# Nanobody design against protein N-terminal glutamine amidohydrolase

Target, from Clupeocephala (possibly a single domain): MYEEGISPEFTAITPPRADCVYTSCYCEENVWKLCEHIQSQGTCSLDEVYAVFISNENKSIPIWRQKSSRGSEPVIWDYHVVLLHFNPQAQSFVYDLDTTLPFPCPADVYSREAFRSDGVLKPEFRRQVRDVGVFVFV

Starting nanobody: QVQLQESGGGLVQAGGSLRLSCAASGYTVSKDPSGWYRQAPGKEREFVAAIFRSGFLFYADSVKGRFTISRDNAKNTVYLQMNSLKPEDTAVYYCAALELDPIITLYWGQGTQVTVSS

A model of the two together, with the target as the first chain:
């Protein structure tokens, strides 16, 4: 799905993951620094971009496919923040600086592989998701 | 409980300056992100500027180079210095606080009117 074809080139809107500014435990700042890059380079309109906050009242949200995972186990974050991009071609991509999945990752792949269903989780681990638009609150 | 009180709005001629203040209580401006949004009549509320825990600053393109967000941790207050004001900056300006713990919650102040005449 991310292989280039004959369509206009749609590349990542951020630098390669290794080149992104990253500070451990500063998830929201890391995401807004991605937004600063997008803004300065004009790789897309920031109206297409959202900071997605994943949290719960217990500060215990599991996310799979994370760099700090032990084997196939999830990482339990107190909260986690990722960038979500909806491009003009109706494609959705997740940029998670902590994921072992591609950067960017198709949103459906990220949902199945990293986020996964709340249905099999004990109530204290179920996630609440809040989108915070960089330029749009709807 | 979080309370945000804006002040400093008013009428100013194009090219002028204003400084907005947002005094916070129940929220520590040095620990979680704070920012400013604005809403012109008949338009959606739009982002203006944010300041983060580390001091990282982020601005909307339309205000970059003209507006400066800052904070005074001792006074628990966030500021927006607005220079080179344009008529299109006319709006109600809202202070916003993004409380990250325990539940991600966005709080708003009551707003302060800024009117820039030509």
């Amino acid at each position: 799905m991310y292989e280039e074809g004959i369509s206009p080139e749609f590349t990542a809107i951020t630098p390669p993951r290794a080149d992104c500014v990253y500070t451990s435990c500063y998830c929201e700042e890391n995401v807004w620094k991605l937004c600063e890059h997008i803004q300065s380079q004009g790789t897309c309109s920031l109206d297409e971009v959202y900071a997605v906050f994943i949290s719960n009242e217990n500060k215990s949200i599991p996310i799979w496919r994370q760099k700090s995972s032990r084997g196939s186990e999830p990482v339990i974050w107190d909260y986690h923040v990722v960038l979500l991009h909806f491009n003009p071609q109706a494609q959705s991509f997740v940029y998670d600086l902590d994921t072992t999945l591609p950067f960017p990752c198709p949103a459906d792949v990220y949902s199945r592989e990293a986020f996964r269903s709340d249905g099999v989780l004990k109530p204290e681990f179920r996630r609440q998701v809040r989108d915070v638009g960089v330029f749009v609150f709807v | 409980q979080v309370q945000l009180q804006e002040s400093g709005g008013g009428l100013v001629q194009a090219g002028g300056s204003l400084r907005l203040s947002c005094a916070a209580s129940g929220y520590t401006v040095s620990k979680d992100p704070s920012g400013w949004y604005r809403q012109a009549p008949g338009k959606e509320r739009e982002f203006v500027a944010a300041i983060f825990r580390s001091g990282f600053l982020f601005y909307a393109d339309s205000v970059k180079g003209r507006f400066t967000i800052s904070r005074d941790n001792a006074k628990n207050t966030v500021y927006l210095q607005m220079n080179s004001l344009k008529p299109e900056d006319t709006a109600v300006y809202y202070c916003a606080a993004l409380e990250l713990d325990p539940i991600i919650t966005l709080y708003w102040g009551q707003g302060t009117q800024v009117t820039v005449s030509s």

The target site combined a helical face (E28, E29, W32, K33, E36, Q39), strand residues (F53, S55, R130) and loops (Y26, N56, E57, K59, V134 to F137). The binder's CDR2 lay on the helical face, CDR3 around target F53, and the framework against target F135 and F137. Numbering is sequential along each chain, not by an antibody scheme.

All structures and effects came from comparing computed models, and none was measured. Each candidate was built on the incumbent, the best design so far.

## 1. F52I and F56R

In CDR2, F52 rested on target E28, E29 and W32, and F56 on target W32, K33 and E36. Predicted verdict on F52I with F56R: a large loss. No reliable pose emerged. Removing both rings beside target W32 may have cost too much packing, though neither change was tested alone.

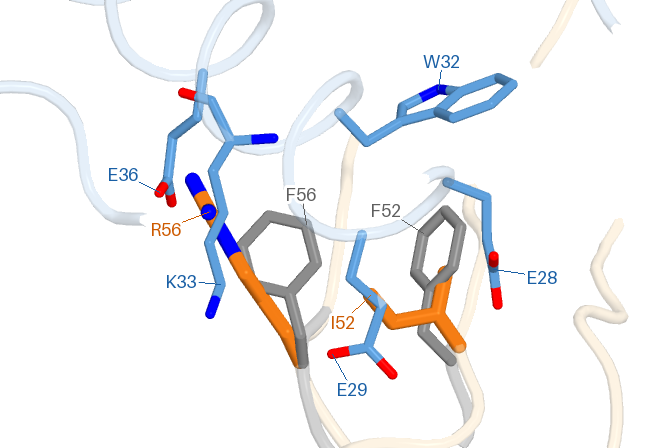
F52I and F56R laid onto the earlier pose near target E28, E29, W32, K33 and E36, with old side chains gray, new ones orange and target residues blue. Here and below, any dashes link polar atoms that lie close in one sampled model; only those that persist from model to model count as bonds in the text.

## 2. Y59F

CDR2 residue Y59 hydrogen-bonded to target Q39 through its backbone. With Y59F, the binder's predicted hold was about unchanged, and the incumbent stayed. The bond survived, as it needed no side-chain hydroxyl.

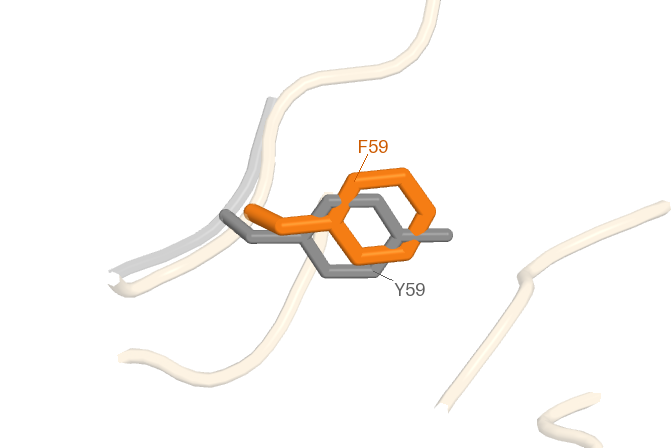
Y59F, with no target residue close enough to draw.

## 3. F52L and I104V

F52 lay against target E28, E29 and W32, while I104 in CDR3 touched target F53 and S55 and made a backbone hydrogen bond to target R130. Following F52L and I104V, the binder was predicted to bind more weakly. Its placement became uncertain. Both side chains shrank, so either could have left a gap.

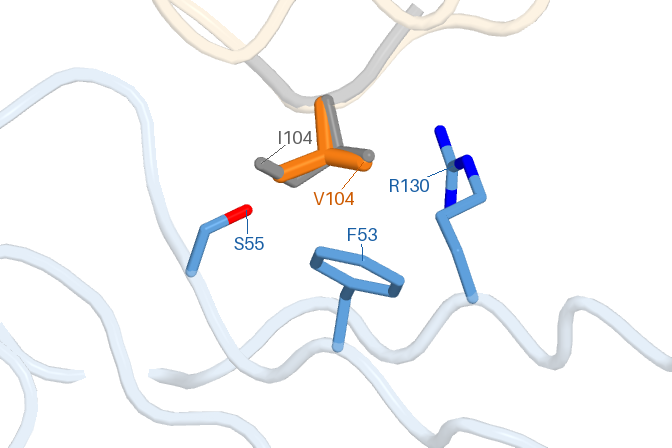
I104V beside target F53, S55 and R130.

## 4. P102Q and T105D

In CDR3, P102 only grazed target N56 and E57, and T105 grazed target R130. Introducing P102Q and T105D gave tighter predicted binding, and this candidate became the incumbent. Q102 leaned on target E57, hydrogen-bonded to that residue's backbone and used its own backbone to bond to target S55. D105 still hardly reached target R130. The new bonds suggested glutamine contributed more, but the pair did not separate the two.

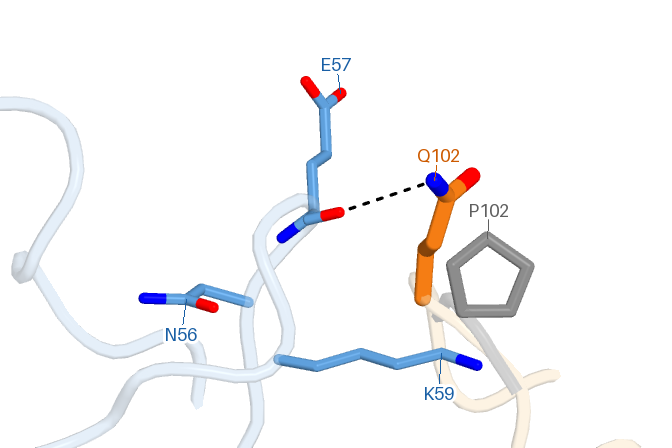
P102Q beside target N56, E57 and K59.

## 5. F52S and L106P

F52 covered target E28, E29 and W32, and L106 in CDR3 touched target F137. The expected effect of F52S with L106P on affinity was strongly detrimental. The model found no dependable pose. Serine gave up the ring's surface and proline constrained the backbone, and either may have been responsible.

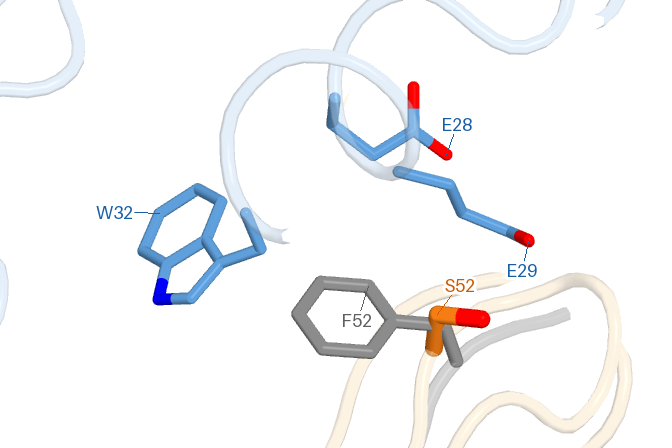
F52S laid onto the earlier pose near target E28, E29 and W32.

## 6. L98I

CDR3 residue L98 sat against target F53. The predicted call on L98I was better, making it the incumbent. I98 kept that contact, while the framework gained some: Y37 hydrogen-bonded to the backbone of target G133, E44 touched target V136, and F47 paired backbones with target F135. Branching closer to the backbone may have reseated the binder.

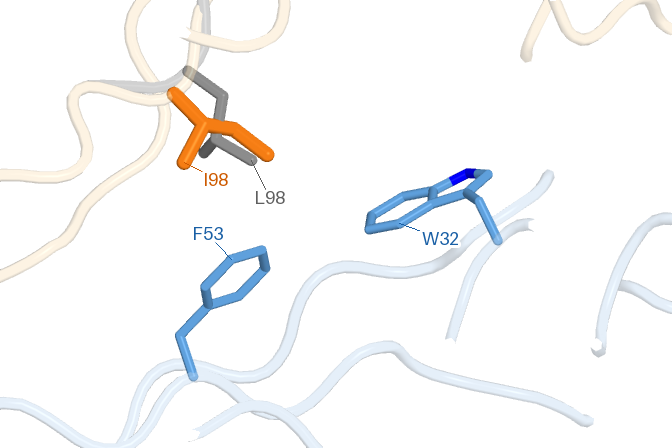
L98I beside target W32 and F53.

## 7. P33I and F56Y

P33 in CDR1 only brushed target E28, and F56 lay on target W32, K33 and E36. Predicted verdict on P33I with F56Y: a gain, and both were carried forward. I33 reached target E28 and F53, while Y56 kept the ring's contacts and added a hydrogen bond to target E36. Binder R53 also gained a salt bridge to target E28 and a hydrogen bond to target Y79. Either change could plausibly have helped.

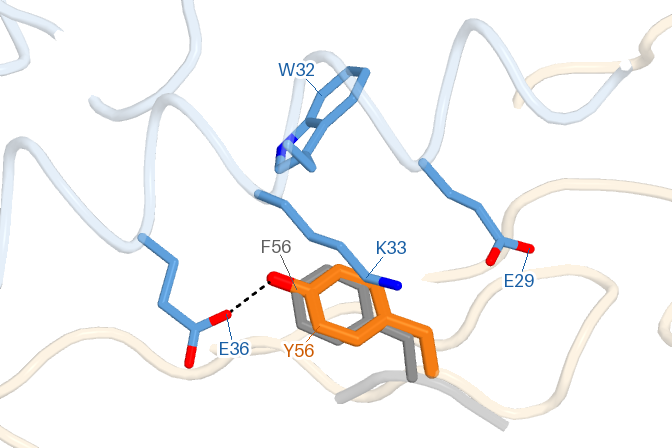
F56Y beside target E29, W32, K33 and E36.

## 8. Q102P

Q102 hydrogen-bonded to target S55 and E57 and touched target K59. With Q102P, the predicted hold loosened greatly. The restored proline merely grazed target N56. Proline has neither a backbone NH nor a polar side chain, which probably explained the missing bonds. This isolated reversal showed that glutamine mattered in the incumbent.

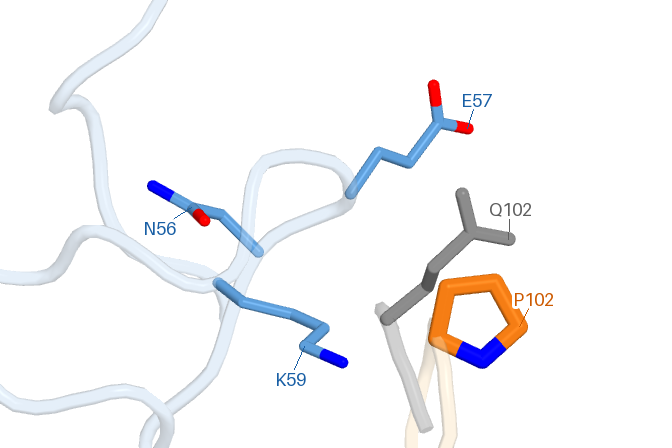
Q102P beside target N56, E57 and K59.

## 9. I103L

CDR3 residue I103 nestled against target N56, E57 and Q128. Following I103L, predicted binding was weaker. Leucine touched the same residues, but binder Q102 lost its bond to target S55, and binder F47 its pairing with target F135. Isoleucine's shape may have helped position the loop.

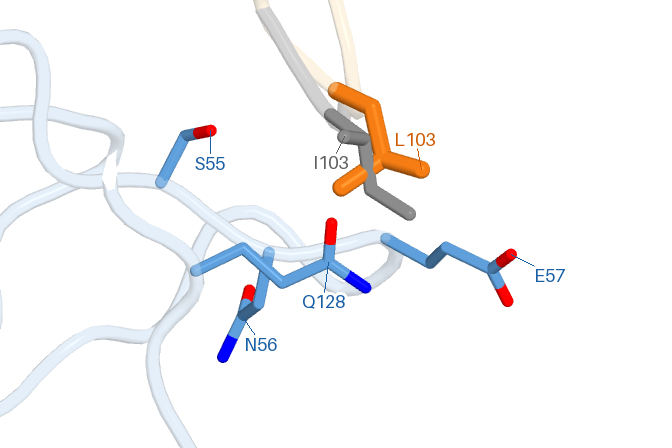
I103L beside target S55, N56, E57 and Q128.

## 10. S54N

S54 in CDR2 touched target Y26 and hydrogen-bonded to target E29 through both backbone and side chain. Introducing S54N gave far looser predicted binding. No trustworthy pose remained. Asparagine is also polar, but was probably too long for the geometry serine satisfied.

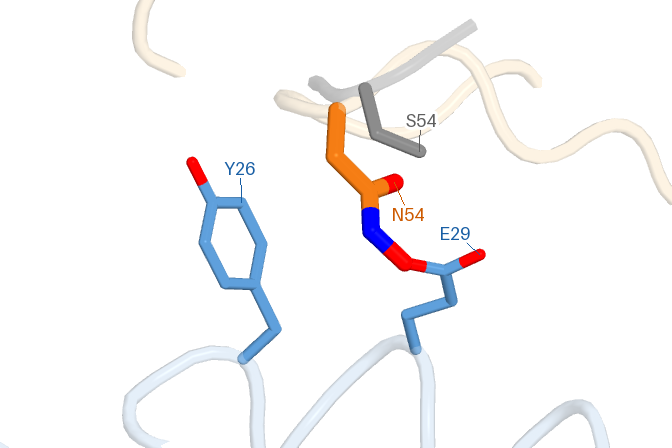
S54N beside target Y26 and E29.

## 11. Y56K

Y56 spanned target W32, K33 and E36, hydrogen-bonding to the last. The expected effect of Y56K on affinity was severely detrimental. K56 touched only target E29, and binder R53 lost its backbone bond to that residue. Despite the nearby glutamates, a positive charge apparently could not replace a ring, as the earlier candidate containing F56R had also hinted.

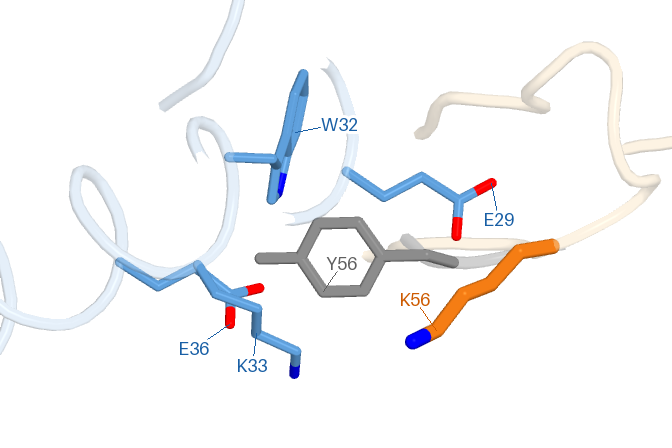
Y56K beside target E29, W32, K33 and E36.

## 12. Q102N and I103S

Q102 bonded to target S55 and E57, while I103 contacted target N56, E57 and Q128. The predicted call on Q102N with I103S was much worse. N102 scarcely reached target K59, and S103 only skimmed target E57 and Q128. Both side chains were probably too short, though their shares of the loss were unknown.

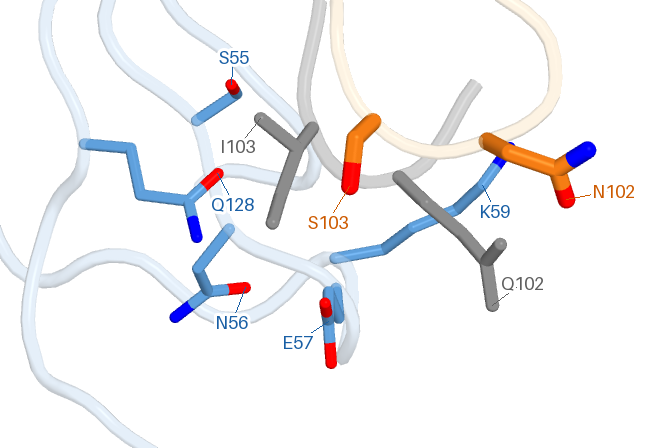
Q102N and I103S beside target S55, N56, E57, K59 and Q128.

## 13. I103Y

I103 lay against target N56, E57 and Q128. Predicted verdict on I103Y: a large loss. Tyrosine gained a hydrogen bond to target E57 but left target N56, and binder Q102 again lost its bond to target S55. As with leucine, preserving the loop's fit seemed to matter more than making contact.

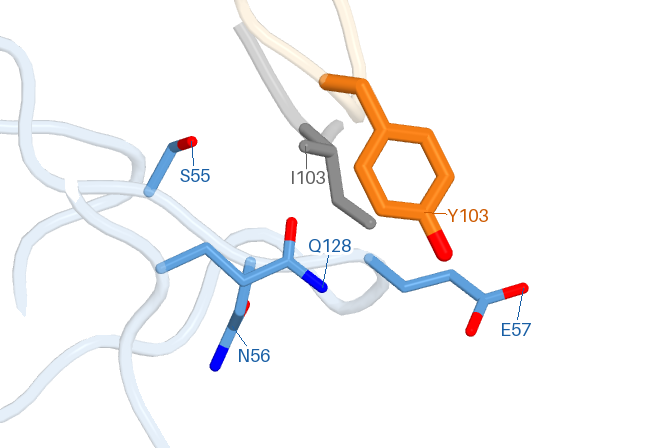
I103Y beside target S55, N56, E57 and Q128.

## 14. L106V

L106 rested on target F137. With L106V, the predicted hold loosened sharply. Valine hardly reached that ring, and binder I33 moved from target E28 and F53 to target F137. Losing one carbon apparently removed a support and let the binder shift.

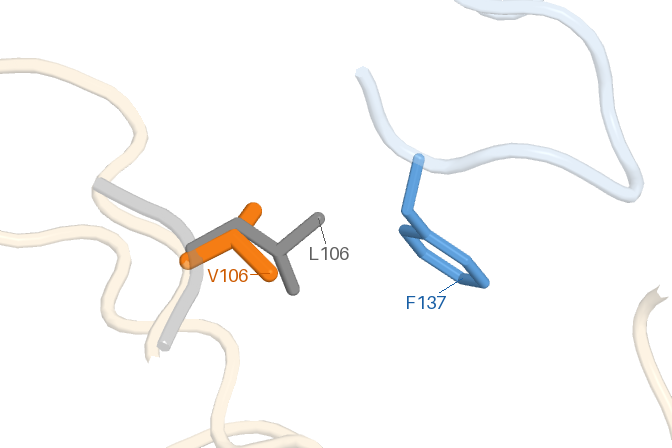
L106V beside target F137, with the old binder laid onto the new pose.

## 15. I33F

I33 fitted against target E28 and F53. Following I33F, the binder was predicted to bind far more weakly. It could no longer be placed with confidence. A space that had accommodated proline and isoleucine was probably too tight for a ring.

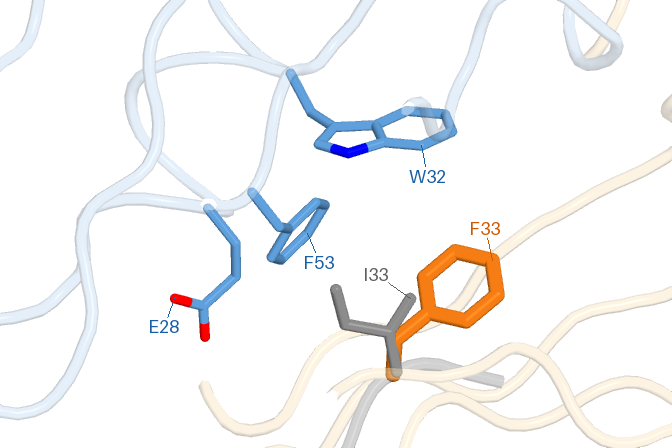
I33F beside target E28, W32 and F53.

## What the target wants

The best design was candidate 7, carrying P33I, F56Y, L98I, P102Q and T105D. Its modelled interface was confident, and its predicted binding far better than the start's.

Final sequence: QVQLQESGGGLVQAGGSLRLSCAASGYTVSKDISGWYRQAPGKEREFVAAIFRSGYLFYADSVKGRFTISRDNAKNTVYLQMNSLKPEDTAVYYCAAIELDQIIDLYWGQGTQVTVSS

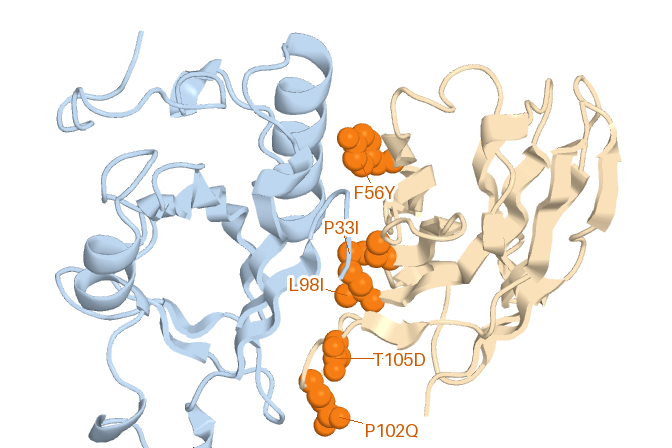
The final complex, with the target pale blue, the binder pale orange and side chains that differ from the start as orange spheres.

On the helical face, the predictions favored aromatic binder residues around target W32: tyrosine at 56 and phenylalanine at 52, although 52 was only ever changed in pairs. They favored a small serine at 54 for target E29. Binder R53 and F58 made extensive contacts but were never varied.

Around target F53, they favored isoleucine at binder positions 33 and 98. The target stretch from S55 to K59 suited hydrogen-bonding Q102 beside branched I103, and target F137 needed the reach of binder L106. Binder D105 formed a salt bridge with target R130 in the final model, but its own benefit was never isolated.

The predictions argued against extra bulk at binder positions 33, 54 and 103, even leucine at 103, positive charge in place of the ring at 56, proline at 102 and a shorter side chain at 106.